Client: My target is a CASTOR ACT domain-containing protein from Schizophyllaceae: MPPPSDHPCLHLQAVDVPFYTVKYDPADGVPPWVSERLVQNSKQFFSVTKTYDEISVAFEDFEGVPDISKAEEWRAIKIAGPMEFGEHLVGVVSEFTEALKKAKIGVYVVSTWNTDWILIPAAKFQEAQVALKSDGWRFKE

My starting binder is a nanobody: QVQLVESGGGLVQAGGSLRLSCAASGFTVYERNMYWYRQAPGKEREWVAAIKAGGGGTEYADSVKGRFTISRDNAKNTVYLQMNSLKPEDTAVYYCYVLLRGDYWGQGTQVTVSA

Backbone model:
């Protein structure tokens, strides 16, 4: 049964602010607000991924955030981490997303060195929590 | 202080219409995504409709598409849910919601649709 372990590093932490995702064409380059935000001394979540096909930005709401009318809005769930259990943590993201697949909830995943951040559509977040809890996942206080 | 106050609920016959209002204070509704949810007795709260910040559009649950319309009046800092062609299965407490630093819900307004 999911999750693969009851270890506290697999506990879920819902972040209490909106997250946003936006996409830019690589041909247009990285917008100045993105590079400025990335280098600011802030503890808030900020992720920029540049691929052959897109510049994808995931970020936590902040004062002065640019136009979010074209952004997708998410509620973020952090898997507590760090995930240092090796062979005993195989399939963590797979088991997490299987519960949401059954509920037909698409996700946006940001994997970091220590853990995974799962972005749930803001409109579906309460439904997602029910599905995850029913599947045995625990949320931190 | 952030506050959401719903109004406009009531008893209506199937096929009828109601307009719900959500008066907001402590933030500007135009600058945030705003949501309507509903909860029927014994069921989980479910999403109904969303209106995006900055004129970014609207979204609806499949069960209400074509019947419900979310809108806002920025001058009154108020969000509306126009509910047409109501069905008994629309009976629920309807909640206005916003995610800021924390989850903010109104107290809810009861909608009852009789057969």
């Amino acid at each position: 049964m999911p999750p693969p372990s009851d270890h506290p590093c697999l506990h879920l932490q819902a972040v209490d602010v909106p997250f946003y995702t936006v996409k830019y064409d690589p041909a247009d380059g990285v917008p100045p607000w993105v590079s400025e935000r990335l280098v600011q001394n802030s503890k808030q979540f900020f992720s920029v991924t540049k691929t052959y096909d897109e510049i994808s930005v995931a970020f936590e709401d902040f004062e002065g955030v640019p136009d979010i009318s074209k952004a997708e809005e998410w509620r973020a769930i952090k898997i507590a981490g760090p995930m240092e259990f090796g062979e005993h943590l195989v399939g963590v993201v797979s088991e997490f997303t299987e519960a949401l697949k059954k509920a037909k909830i698409g996700v946006y995943v940001v994997s970091t060195w220590n853990t995974d951040w799962i972005l749930i559509p803001a409109a579906k977040f309460q439904e997602a929590q029910v599905a995850l809890k029913s599947d045995g996942w625990r949320f931190k206080e | 202080q952030v506050q959401l106050v719903e109004s406009g609920g009531g008893l209506v016959q199937a096929g009828g219409s109601l307009r719900l209002s959500c008066a907001a204070s402590g933030f500007t509704v135009y600058e945030r995504n705003m949501y309507w949810y509903r909860q029927a007795p014994g069921k989980e709260r479910e999403w109904v409709a969303a209106i995006k910040a900055g004129g970014g559009g609207t979204e609806y649950a499949d069960s209400v598409k074509g019947r419900f319309t979310i809108s806002r009046d920025n001058a009154k800092n108020t969000v509306y849910l126009q509910m047409n062609s109501l069905k008994p299965e629309d009976t629920a407490v309807y909640y206005c919601y916003v995610l800021l630093r924390g989850d903010y819900w109104g107290q809810g307004t009861q909608v009852t649709v009789s057969a």

How does it sit?

Consultant: All structures and outcomes here are computed, not measured. Numbering runs sequentially along each chain, with no antibody scheme.

The binder's CDR1 and CDR2 face a largely acidic patch. R32 and K52 form salt bridges with target D61 and E72 respectively, N33 and Y35 meet target E73, and A53 rests against target I68. Binder E59 lies near the like-charged target E72.

In CDR3, L99 covers target V17, P18 and R75, R101 touches target V17, G102 shares a backbone hydrogen bond with target D16, and D103 pairs with target R75. Framework residues Y37, W47, W105 and E44 meet the target between A122 and V130.

Client: Would swapping the starting design for the E31→L + Y97→S variant improve our hit?

Consultant: Yes, a predicted improvement, and it becomes the baseline. In CDR1, leucine 31 only grazes target I68, as the glutamate does. In CDR3, serine 97 gives up the tyrosine's faint contact with target R75, while framework W47 gains contact with target K124. Removing a negative charge near an acidic surface may help, but neither mutation can be credited alone.

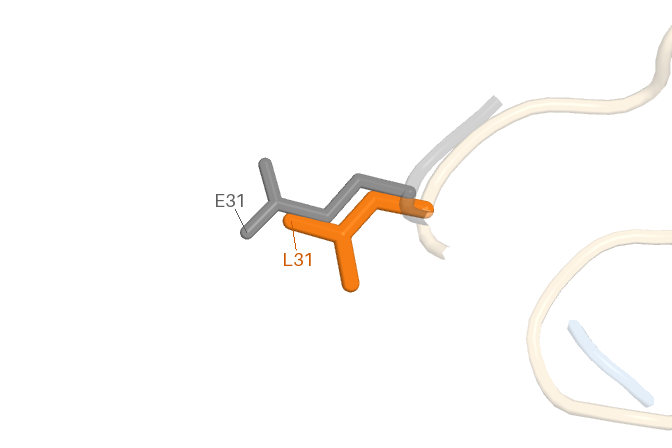
E31→L, with the old side chain gray and the new one orange; target residues, blue in close-ups, are too distant to be drawn here. Only one of the repeated predictions is pictured each time, with dashes for its possible hydrogen bonds; the description keeps to bonds found in a majority of the models.

Client: What is the expected binding outcome of R32→K?

Consultant: Probably greatly diminished binding, so the baseline stays. The CDR1 arginine forms a salt bridge with target D61, whereas the lysine variant cannot be placed reliably. Both are positive, which suggests that arginine's reach or its broad hydrogen-bonding tip matters beyond charge.

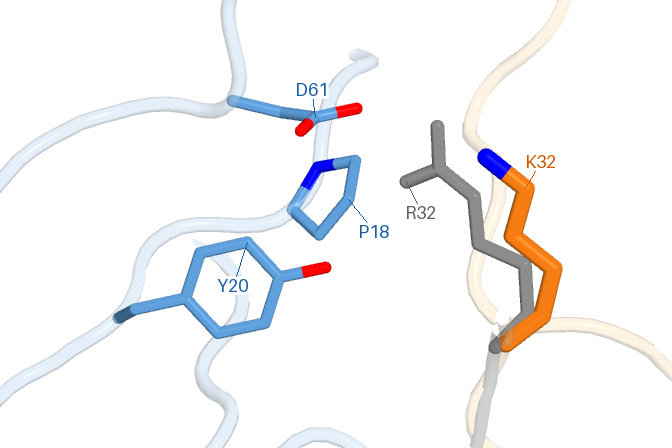
R32→K, overlaid on the baseline pose, with target P18, Y20 and D61.

Client: Would L31→E + D103→W be a step backward for this binder?

Consultant: Yes, predicted binding worsens sharply, and neither is kept. The baseline has a glancing contact from L31 to target I68 and a salt bridge from D103 to target R75; the variant has no dependable pose. The starting design docks with E31, so I suspect the bulky tryptophan in CDR3, though this trial does not isolate it.

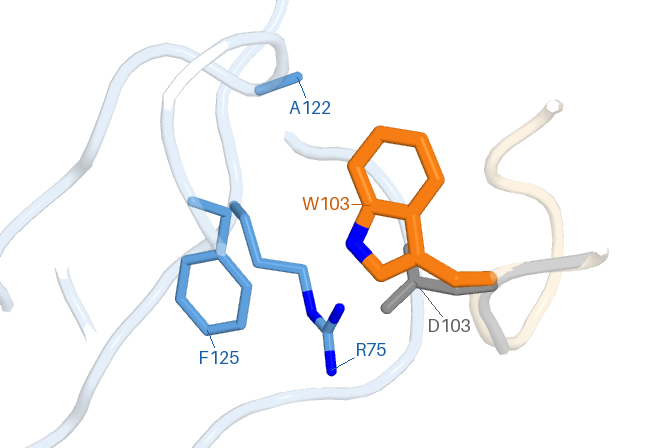
D103→W, overlaid on the baseline pose, with target R75, A122 and F125.

Client: Is the N33→F variant predicted to be an improvement on the baseline?

Consultant: Yes, an improvement, and F33 joins the baseline. Asparagine at this CDR1 position touches only target E73, while phenylalanine also reaches target Y20, I68 and E72. The ring plausibly fills a space lined by aromatic and aliphatic groups, including the carbon stems of the glutamates. Even an acidic patch can offer nonpolar surface.

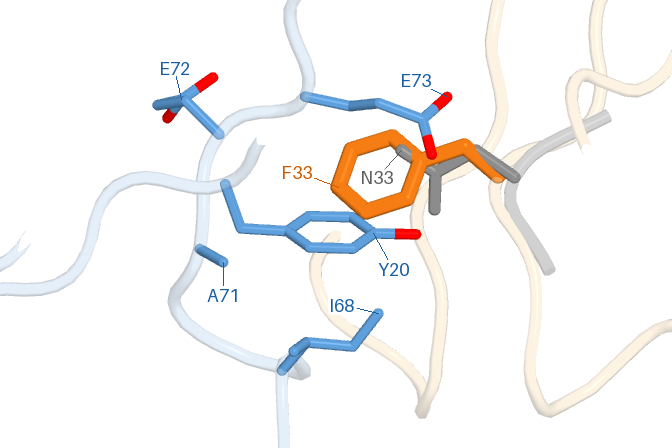
N33→F among target Y20, I68, A71, E72 and E73.

Client: Classify the effect of L31→N + F33→N on binding as increased, decreased or unchanged.

Consultant: Decreased, by prediction, so the baseline holds. Position 31 still just brushes target I68, but N33 loses target Y20, I68 and E72, keeping only E73. A new hydrogen bond from binder R32 to target Y20 does not compensate. Given the previous trial, losing the ring is the likely cause.

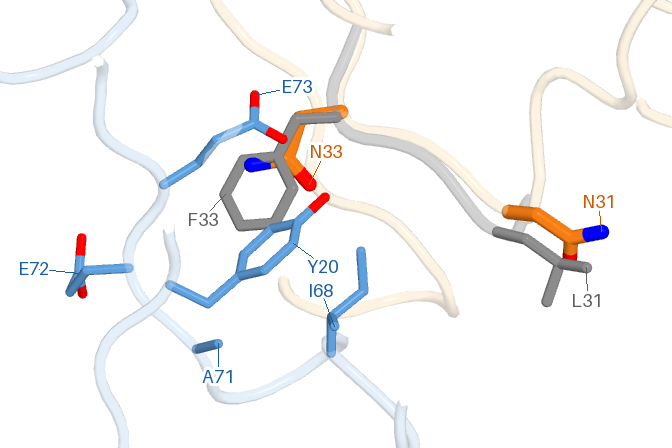
L31→N + F33→N, with target Y20, I68, A71, E72 and E73.

Client: Would swapping the baseline for the F33→S + G56→A variant improve our hit?

Consultant: No, a large predicted setback, and both are dropped. No trustworthy pose emerges. Serine is probably too small and polar to replace the ring against target Y20 and I68. In CDR2, G56 only skims target S69, but alanine could restrict the loop's shape, so either mutation may contribute.

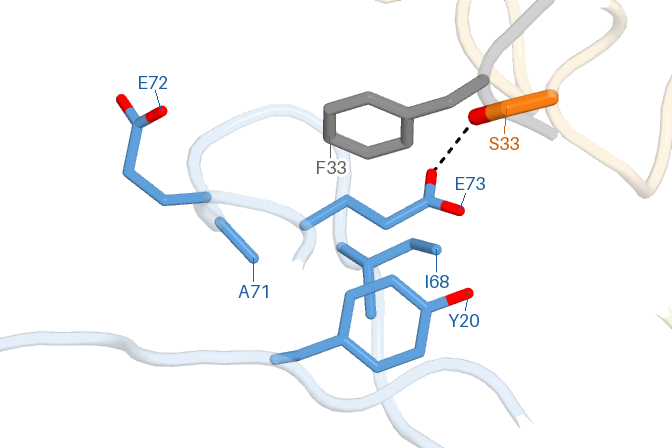
F33→S, with target Y20, I68, A71, E72 and E73.

Client: What binding outcome is expected for F33→I?

Consultant: Probably much weaker binding, so F33 stays. Isoleucine retains target E73 but loses Y20, I68 and E72, and binder Y37 no longer lies snugly against target A123. Hydrophobicity alone seems insufficient: a short, branched side chain cannot span the same surface as a flat ring.

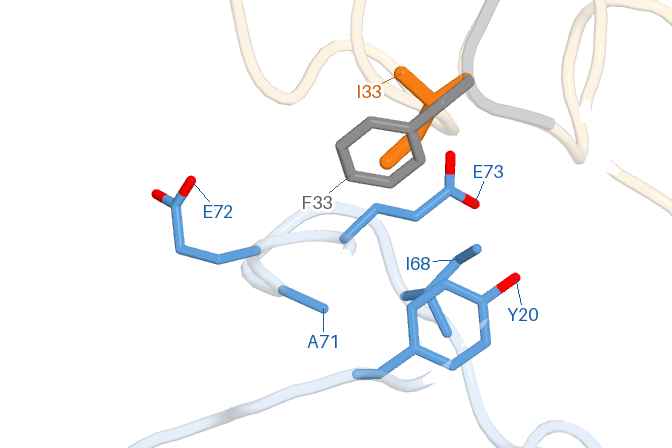
F33→I beside target Y20, I68, A71, E72 and E73.

Client: Would R101→F be a step backward?

Consultant: Yes, modelled binding worsens, and R101 stays. Either side chain at this CDR3 position leans on target V17, although binder L99 loses its own V17 contact in the variant. The contacts explain little here; arginine's charge may suit the neighbourhood of target D16.

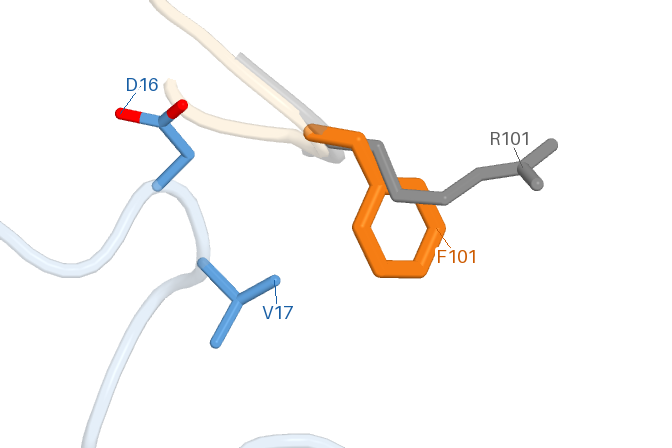
R101→F, with target D16 and V17.

Client: Is L99→F + L100→M predicted to improve on the baseline?

Consultant: No, roughly equal, so both CDR3 leucines remain. F99 keeps the contacts with target V17, P18 and R75 and adds D16, while M100 stays at the fringe, like the leucine. Binder Y37 loses its hydrogen bond to the backbone of target A122. A larger nonpolar residue seems tolerated at 99, with gains and losses perhaps cancelling.

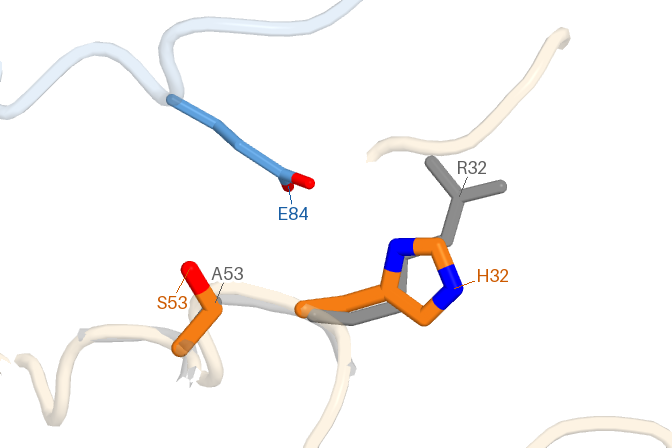
R32→H + A53→S, with the old binder overlaid on the new pose and target E84 drawn.

Client: How would you classify the effect of R32→H + A53→S, which comes just before that leucine pair in trial order and starts from the same baseline?

Consultant: Predicted binding is greatly decreased, and neither is kept. The nanobody adopts a different pose. H32 hydrogen-bonds to target E84 in place of the arginine's salt bridge with D61, and S53 in CDR2 loses the alanine's contact with target I68. Shorter, mostly neutral histidine is probably a poor substitute for arginine, though the polar serine may contribute. The leucine pair, by comparison, largely preserves the interface.

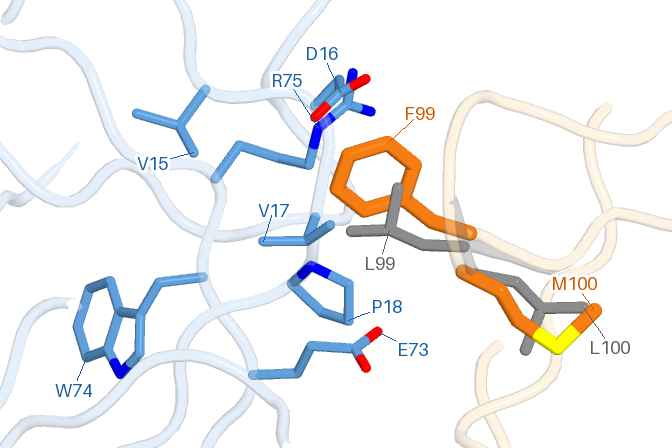
L99→F + L100→M, with target D16, V17, P18 and R75 among the residues drawn.

Client: Would swapping the baseline for the E59→D + G102→L variant improve our hit?

Consultant: No, a predicted setback, so the baseline stands. In CDR2, the shorter D59 withdraws from the like-charged target E72, but in CDR3, L102 loses the glycine's backbone hydrogen bond with target D16. Binder Y37 also loses its bond to target A122, and binder L99 its contact with target V17. Glycine may allow a backbone shape that leucine disfavors, though the mutations are not separated.

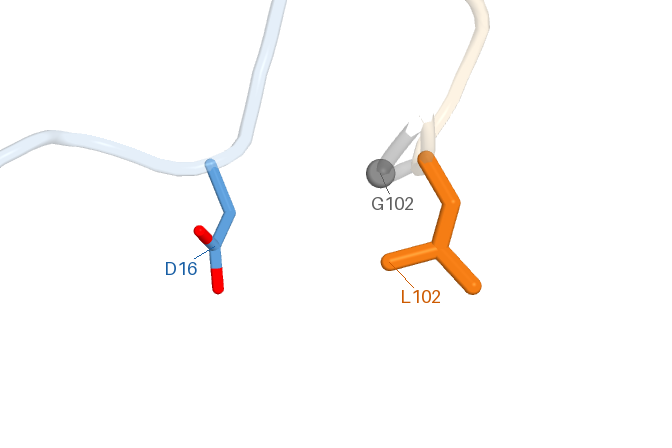
G102→L, with target D16.

Client: What is the expected outcome of F33→R + E59→H?

Consultant: Probably severely diminished binding, and neither carries forward. The variant has no reliable placement. Removing binder E59 from beside target E72 and adding a positive charge looks sensible electrostatically, but arginine likely cannot reproduce the ring's fit against target Y20 and I68. The histidine's share is unknown.

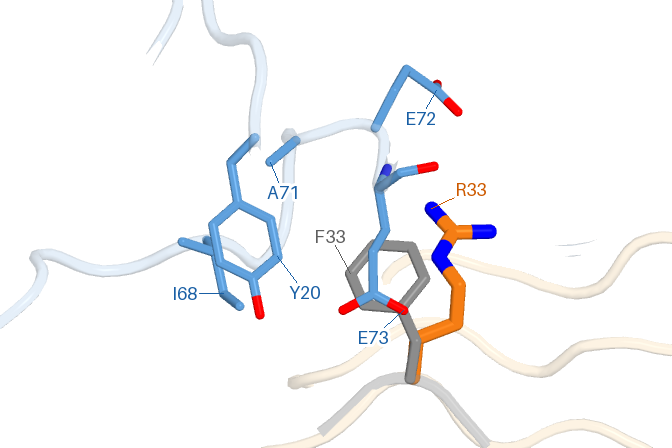
F33→R, overlaid on the baseline pose, with target Y20, I68, A71, E72 and E73.

Client: Would K52→R + L99→Q be a step backward?

Consultant: Yes, predicted binding worsens greatly, so both are discarded. In CDR2, R52 keeps the salt bridge with target E72 and adds a hydrogen bond to the backbone of target A71. Binder Q99 hydrogen-bonds to target R75 and the A122 backbone but abandons V17 and P18. Binder Y35 settles against target E73, while binder Y37 loses its bond to target A122. The new polar contacts may not repay the lost nonpolar cover, although R52 could also be responsible.

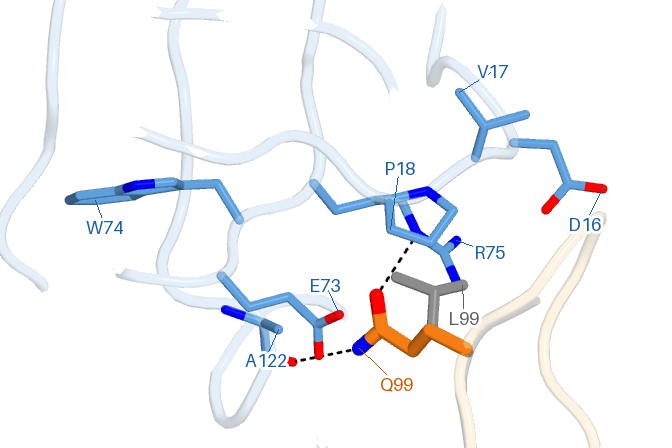
L99→Q, with target residues including V17, P18, R75 and A122.

Client: Is the A53→Y variant predicted to be an improvement on the baseline?

Consultant: No, a large step backward, and A53 stays. The alanine's methyl group nestles against target I68, whereas the tyrosine variant finds no convincing pose. This part of CDR2 probably has too little room for a ring.

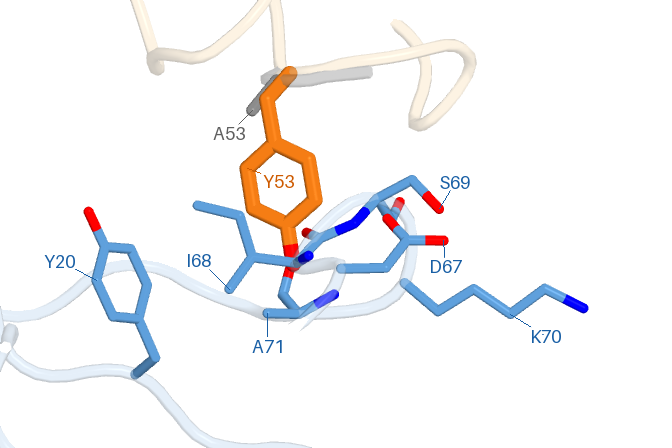
A53→Y, overlaid on the baseline pose, with target Y20 and D67 through A71.

Client: Classify the effect of D103→A on binding as increased, decreased or unchanged.

Consultant: Essentially unchanged in the prediction, so the baseline keeps D103. Alanine gives up the salt bridge with target R75, and binder L99 slips off target V17, yet neither loss appears costly. That suggests the earlier tryptophan variant suffers more from bulk than from the missing charge.

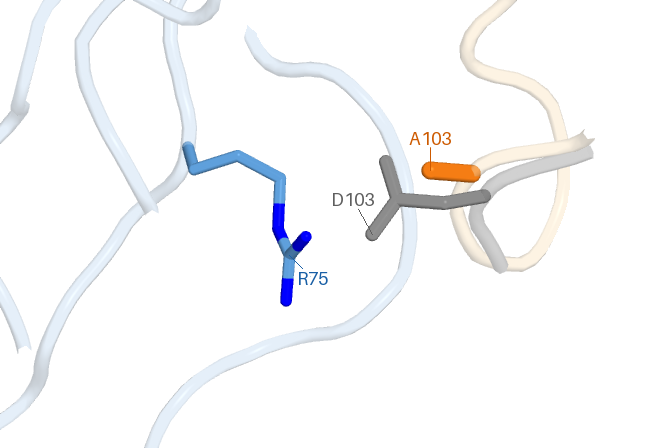
D103→A, with target R75.

Client: Which design comes out best overall?

Consultant: The one carrying E31→L + N33→F + Y97→S, which is predicted to bind far better than the start and has a confidently modelled interface: QVQLVESGGGLVQAGGSLRLSCAASGFTVYLRFMYWYRQAPGKEREWVAAIKAGGGGTEYADSVKGRFTISRDNAKNTVYLQMNSLKPEDTAVYYCSVLLRGDYWGQGTQVTVSA

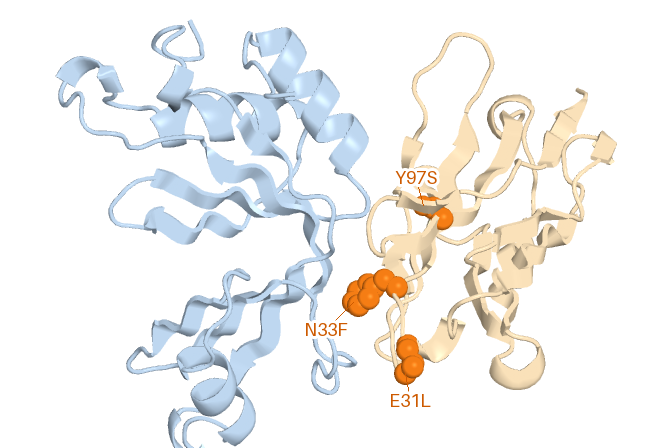
The whole final complex, with the target pale blue, the binder pale orange and the side chains that differ from the start as orange spheres.

Client: What does this target want from a binder?

Consultant: The predictions favor an aromatic ring at binder position 33, lying across target Y20, I68, E72 and E73, and arginine at 32, paired with target D61. They also favor a small residue at 53 against target I68, and arginine over phenylalanine at 101. Single mutations support each of these.

Paired mutations point more tentatively to a nonpolar residue at 99 over target V17 and P18, glycine at 102 beside target D16, and L31 together with S97. Binder K52 bridges to target E72, and binder Y35, Y37, W47 and W105 complete the interface, though none is tested alone. The salt bridge from binder D103 looks dispensable.

The predictions argue against lysine at 32, smaller or polar replacements for F33, and bulk at 53 or, probably, at 102 and 103. They also caution against trading well-fitted nonpolar contact for extra hydrogen bonds.